# An antibody Fv against a cyanobacterial acyltransferase

The Fv covers a mostly helical surface of an acyltransferase from Cyanobacteriota, together with neighboring loops and a short stretch of strand. This surface mixes nonpolar, polar and charged side chains. All structures and outcomes described here are computed predictions, and none has been verified by measurement.

Target sequence: MPCSEKIEFTHLPLAVYREIAAHLRQVEGVEVNLIPQSSPEFDYHQSQIAGLSLNWEDNSCDESRQRVEQILAYYRDRYSVV

Starting Fv: VH: QVQLVQSGAEVKKPGASVKVSCKAFGYIFTYHSLHWVRQAPGQGLEWVGWINAFLGTTRYAQKFQGRVTMTRDTSISTAYMELSRLRSDDTAVYYCARKDYDKGYAFGSWGQGTMVTVSS VL: DIQMTQSPSSVSASVGDRVTIACQASQYIGLPLNWYQQRPGKAPQLLIYKASNLQSGVPSRFSGSGSGTDFTLTINSLQPEDFATYYCQQSKSFPRTFGGGTKLEIK

The two are predicted to dock like this:
Amino acid sequence: MPCSEKIEFTHLPLAVYREIAAHLRQVEGVEVNLIPQSSPEFDYHQSQIAGLSLNWEDNSCDESRQRVEQILAYYRDRYSVV
Amino acid sequence: QVQLVQSGAEVKKPGASVKVSCKAFGYIFTYHSLHWVRQAPGQGLEWVGWINAFLGTTRYAQKFQGRVTMTRDTSISTAYMELSRLRSDDTAVYYCARKDYDKGYAFGSWGQGTMVTVSS
Amino acid sequence: DIQMTQSPSSVSASVGDRVTIACQASQYIGLPLNWYQQRPGKAPQLLIYKASNLQSGVPSRFSGSGSGTDFTLTINSLQPEDFATYYCQQSKSFPRTFGGGTKLEIK
């Protein structure tokens, strides 16, 4: 039973989103894609990426979901002040 | 430009351990996991295990559980496979290989191989 | 574990021949089926990934097909450098598993 998730971080640079994606892609059973920012107005303070799309491949994802959460927690701790 | 360079051949006695290294060049080491595959003389390819280069987490083939340890040192872009309590049927060439996300998780780059000979 | 059954185990063919190698998975895997070429004394090299996509630098005489459980590697117009052993491999799940190999010998 596949499921889809969108993960958003506020004000992250493109390079950091690419890093997160590369680390997440090492987890088995998840397909990771960058979601482009679709704003019609250019904003130097806004990331070129709106978020990450995670598409899970099957029901046997418990360990894989745990690993994804571990990676995301690492980044939330580093880039989130609260 | 991706290159995986492995340590040299080893000759070991039964009961010993061996540690094979795999140094990565031409990419950001923590962005791609590594797999270890072995090949006994005249035989096919056998998957040994895998390491997540960022987290350091591992999975091993069942037959190697308890005898194999895979580690990495991100500061020198190097992965290691250690096999303990060696037996004569562990004689094989051991390869490291990089898993490529953009190629269906295929092994797009391979090390040159490390011959491990276990003889009494 | 997903078992990969490769046939034939060996084949002798002449330069210019068309050769077909079969690979069958014990369970449905879909598209993550890869093919590797191994020349004597060398490491394996990726030929085809996701059943039908050629790796960069692989000549167009190589092709792959199939989905699900039954897959085929085809070499059109066999060349002398194609003397090697060919392995299929599933990348659907852990553990990764390989076919037993097909040794291609040039007559």

Numbering is sequential along each chain, not by an antibody scheme. Binder residues are marked VH or VL. Each design is made from, and compared with, the parent sequence, meaning the best one so far.

## The VH loops and the helical face

The first design substitutes L to N at VH position 55, where the CDR-H2 leucine rests against target R67, Q70 and I71. I read the prediction as a large loss for binding, and the leucine stays. No reliable pose emerges. A polar amide is probably a poor replacement against isoleucine and the aliphatic parts of its neighbors.

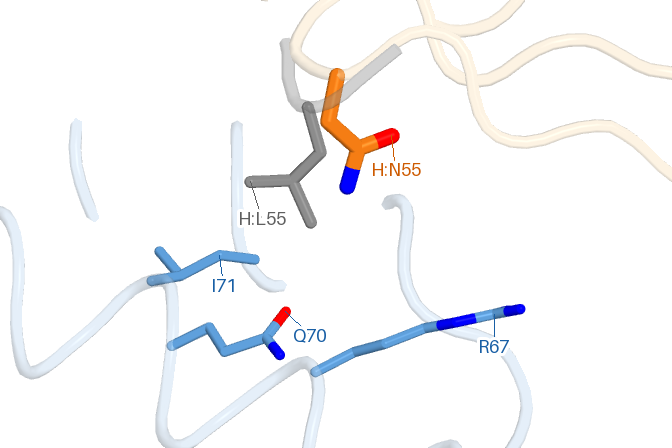
L to N at VH position 55 beside target R67, Q70 and I71, with the old side chain gray, the new one orange and target residues blue. In every panel, a dashed line is a polar contact in that particular model; the text goes by what most predictions agree on, which may be fewer bonds.

The next substitution is K to R at VH position 99 in CDR-H3, where the lysine forms a salt bridge with target E28. It would seem to leave predicted affinity higher, and it enters the parent sequence. The arginine hydrogen-bonds to the backbone of target R25, perhaps because its longer side chain offers more donors.

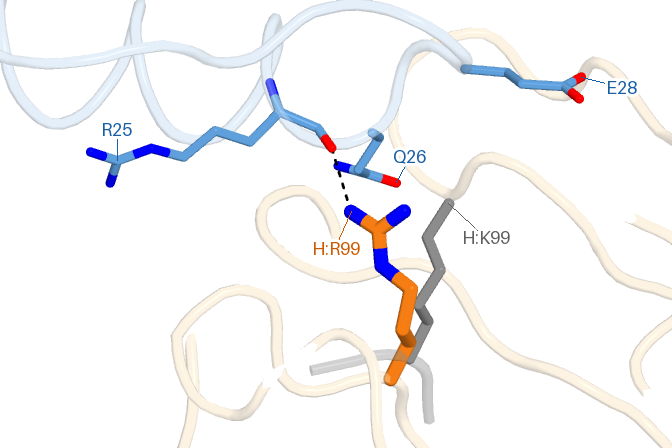
K to R at VH position 99, with target R25, Q26 and E28.

In CDR-H1, T to L at VH position 30 replaces a residue that makes a backbone hydrogen bond to target Q26. Modelled engagement improves, so the leucine is carried forward. The backbone bond persists, and VH F54 picks up a contact with target Y74, though one also seen in the starting Fv. The contacts do not clearly explain the gain.

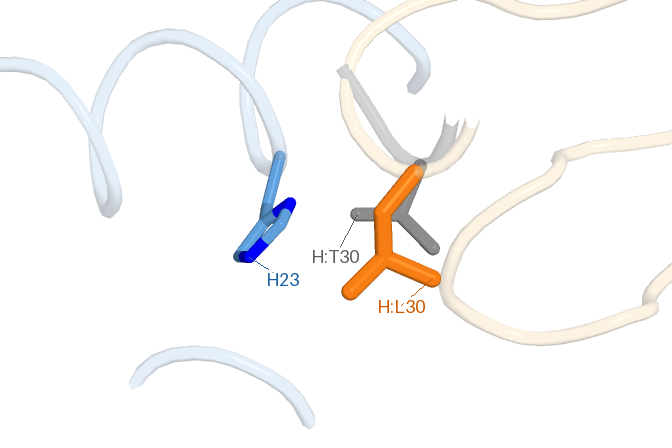
T to L at VH position 30, with target H23.

F to Y at VH position 54 adds a hydroxyl to a ring lying against target H23, I71 and Y74. We'd expect binding to be much weaker than the parent sequence's, and phenylalanine is retained. The tyrosine keeps target H23 and I71 but loses Y74, while VH R99 gains contact with target Q26. The site may lack room for the hydroxyl or a partner for it.

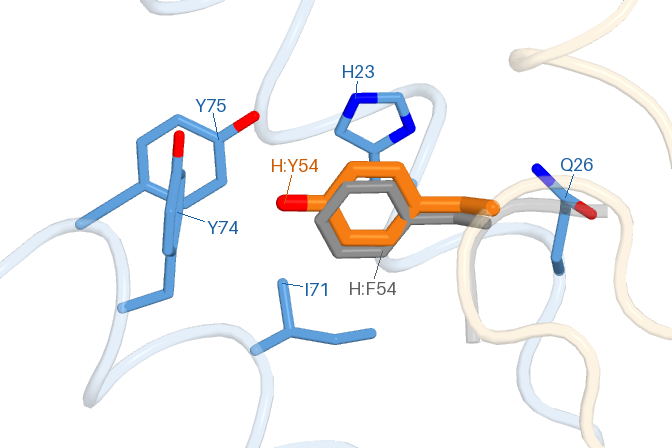
F to Y at VH position 54, with target H23, Q26, I71, Y74 and Y75.

## CDR-H3 and CDR-L3 at the target loop

One design pairs R to Q at VH position 99 with Y to G at VH position 105. In the current parent sequence, the arginine bonds to the backbone of target R25 and also forms a salt bridge with target E28, which the tyrosine leans against. The variant is predicted to lose a great deal of affinity, and neither substitution is kept. Its placement on the target is uncertain. Losing both a charge and a ring around target E28 is a plausible cause, but this design cannot separate the two.

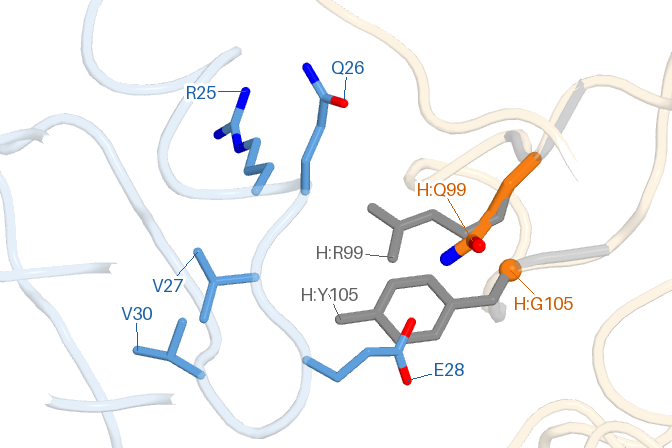
R to Q at VH position 99 and Y to G at VH position 105, laid onto the parent sequence's pose, with target R25, Q26, V27, E28 and V30.

R to N at VL position 96 changes another salt-bridge partner of target E28. Our model suggests that this severely hinders recognition, so the arginine remains. No dependable bound structure is found. Asparagine is presumably too short to take the arginine's place, and it has no charge to offer the glutamate.

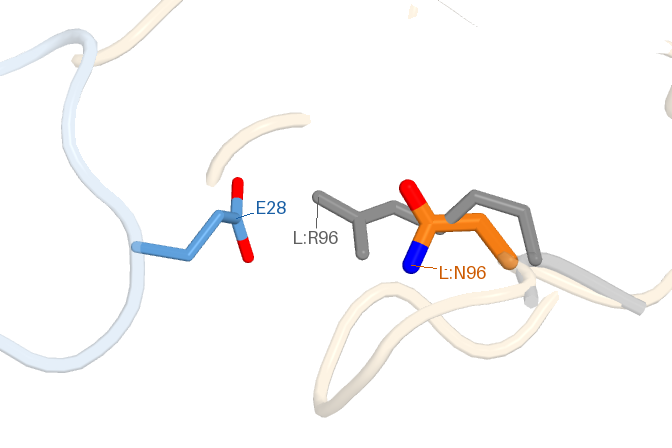
R to N at VL position 96, laid onto the parent sequence's pose, with target E28.

## CDR-H1 and CDR-H2 along the helices

Y to D at VH position 31 comes together with T to D at VH position 57. The tyrosine covers target E19, A22 and H23 and makes a backbone hydrogen bond to Q26, while the threonine touches target R67. The way I see it, the pair is a non-event for predicted binding, and the parent sequence stands.

VH D31 retains only target A22 and the backbone bond, whereas VH D57 adds a salt bridge to its contact with target R67. Elsewhere, VH R99 gains target Q26 and VH L55 loses target Q70. The new bridge may offset the lost packing, though neither substitution is tested alone.

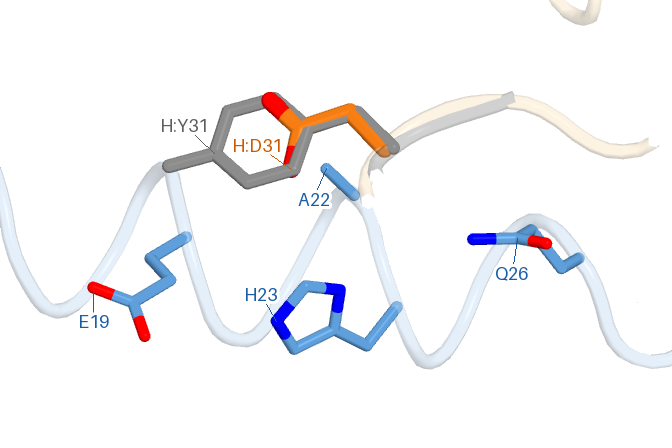
Y to D at VH position 31, with target E19, A22, H23 and Q26.

Y to L at VH position 31 replaces the same ring over target E19, A22 and H23, with no accompanying change. This appears to leave computed affinity far lower, and tyrosine stays. The model settles on no convincing pose. Leucine may fit the helix less well than a flat ring does, with no second substitution to compensate.

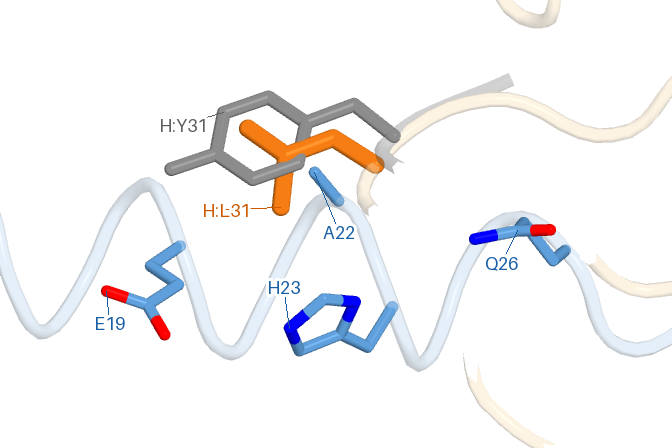
Y to L at VH position 31, with target E19, A22, H23 and Q26.

## The VL contacts and the target strand

Another design combines P to K at VL position 32 with F to I at VL position 94. The proline has no consistent target contact, and the phenylalanine sits against target E28. Predicted engagement improves, and both substitutions join the parent sequence.

VL K32 forms a salt bridge with target E57, and VL I94 still touches target E28. In addition, VH R99 contacts target Q26, and VH Y105 hydrogen-bonds to the backbone of target G29. The added charge pair could explain the gain, but either substitution may contribute.

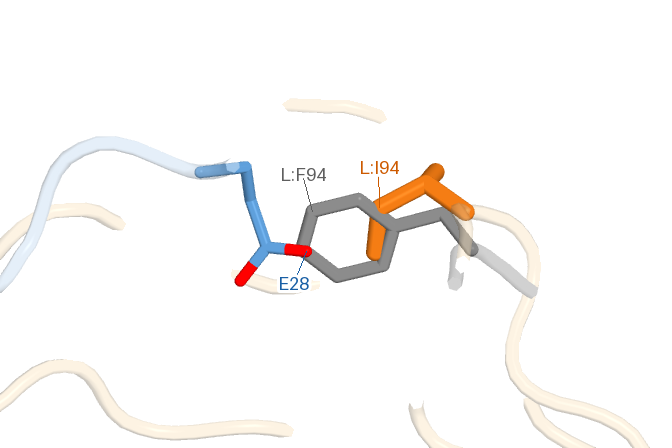
F to I at VL position 94, with target E28.

Y to F at VH position 101 alters a residue that lies along target R25 and hydrogen-bonds to the backbone of target V32. For this variant we'd expect far weaker binding, so it is set aside. The ring still meets target R25, but the bond to the strand is gone. VH R59 also switches its salt bridge from target E63 to E28, and VH R99 loses its contacts with target Q26 and E28. The hydroxyl probably helps hold CDR-H3 in place.

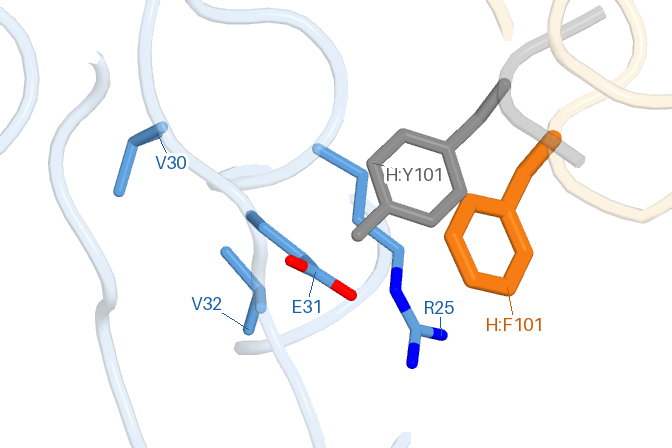
Y to F at VH position 101, with target R25, V30, E31 and V32.

Y to R at VH position 101 replaces that same partner of target R25 and V32. The variant is predicted to lose affinity sharply, and tyrosine is again retained. No trustworthy pose results. Arginine can donate hydrogen bonds, but it likely cannot mimic a hydroxyl held on a rigid ring, and it brings positive charge near target R25.

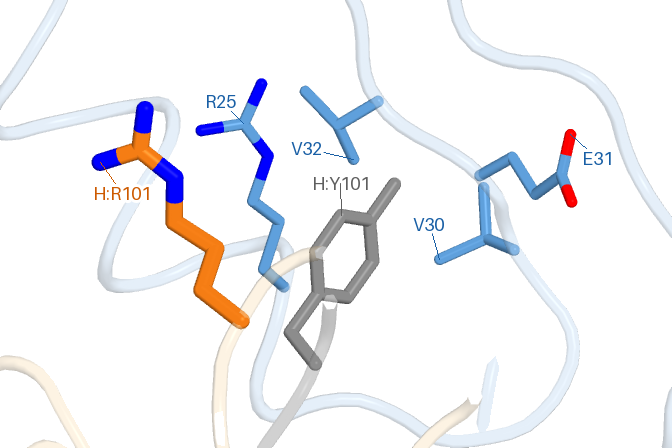
Y to R at VH position 101, with target R25, V30, E31 and V32.

K to G at VL position 32 removes the side chain paired with target E57. Our model suggests that this hinders recognition, though less severely than the substitutions at VH position 101, and lysine stays. Glycine makes no lasting contact, and VH Y105 loses its bond to target G29. Since neither proline nor glycine engages the target, the lysine's salt bridge seems useful in its own right.

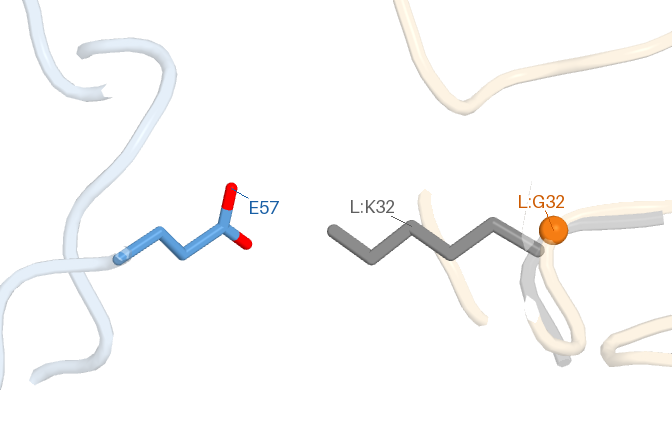
K to G at VL position 32, with target E57.

## Where the target helix meets the loop

R to A at VH position 99 shortens a side chain that bonds to the backbone of target R25, touches Q26 and pairs with E28. I take the prediction to be a large loss for binding, and arginine is kept. Alanine has no stable contact, the Fv shifts on the target, and the bond from VH Y105 to target G29 disappears. Together with the lysine and glutamine designs, this suggests a need for both reach and positive charge.

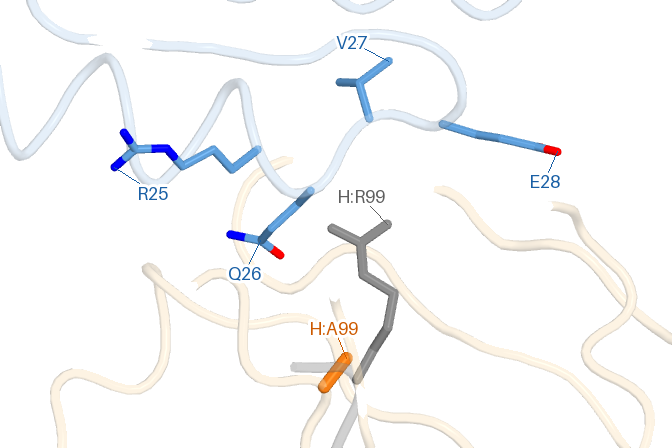
R to A at VH position 99, with target R25, Q26, V27 and E28.

L to M at VH position 30 changes a residue whose contact is a backbone hydrogen bond to target Q26. It would seem to leave predicted affinity about where it was, so leucine remains. Methionine keeps that bond and adds a backbone bond to target H23. The two similarly sized nonpolar residues may support the loop equally well.

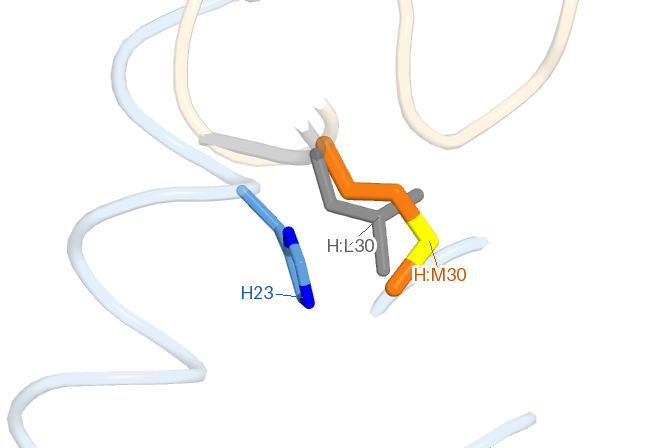
L to M at VH position 30, with target H23.

I to E at VL position 94 exchanges a side chain resting on target E28. Modelled engagement is greatly reduced, and isoleucine is retained. The new carboxylate lies close to that of target E28, and VH Y105 loses its contacts with target E28 and G29. Repulsion is the likely reason, as uncharged phenylalanine and isoleucine both fit here.

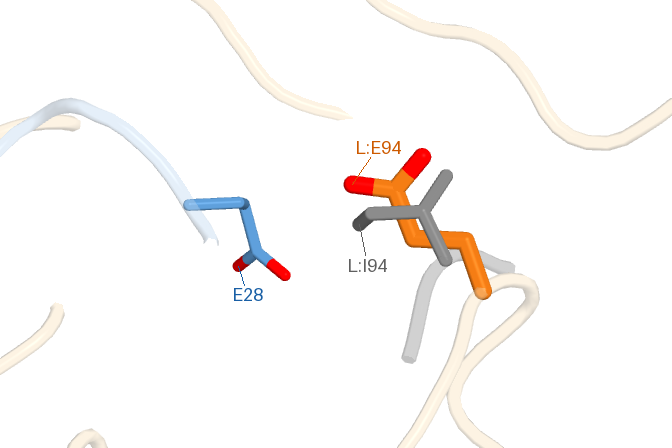
I to E at VL position 94, with target E28.

## The whole interface

The best design carries T to L at VH position 30, K to R at VH position 99, P to K at VL position 32 and F to I at VL position 94. It is predicted to bind far better than the starting Fv, with moderate confidence in the modelled interface.

Final Fv: VH: QVQLVQSGAEVKKPGASVKVSCKAFGYIFLYHSLHWVRQAPGQGLEWVGWINAFLGTTRYAQKFQGRVTMTRDTSISTAYMELSRLRSDDTAVYYCARRDYDKGYAFGSWGQGTMVTVSS VL: DIQMTQSPSSVSASVGDRVTIACQASQYIGLKLNWYQQRPGKAPQLLIYKASNLQSGVPSRFSGSGSGTDFTLTINSLQPEDFATYYCQQSKSIPRTFGGGTKLEIK

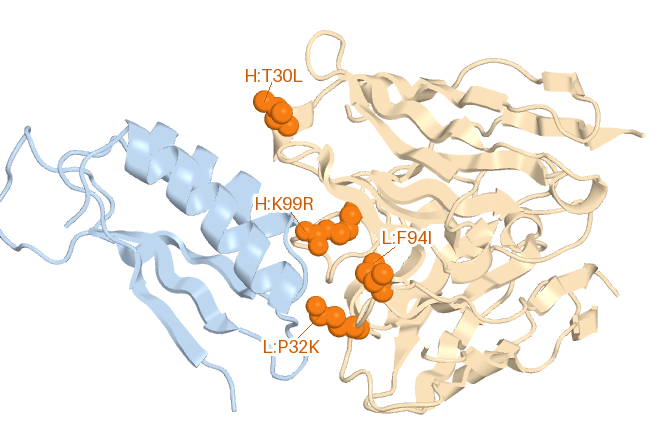
The final complex, with the target pale blue, the binder pale orange and side chains that differ from the start as orange spheres.

On the helices, the predictions favor nonpolar packing from VH F54 and L55, tyrosine at VH position 31, and leucine or methionine at VH position 30. Backbone hydrogen bonds from VH positions 30, 31, 33 and 53 surround target Q26. At the acidic loops, they favor long, positive side chains: VH R99 and VL R96 for target E28, and VL K32 for target E57. VL I94 and VH Y105 flank target E28, while VH Y101 appears to need its hydroxyl to reach the strand.

The predictions argue against shortening those basic residues, placing an acid at VL position 94, or adding polarity at VH positions 54 and 55. Leucine at VH position 31 fares poorly, and aspartate there is only seen to be tolerated alongside VH D57. Phenylalanine and tyrosine should not be treated as interchangeable at VH position 54 or 101.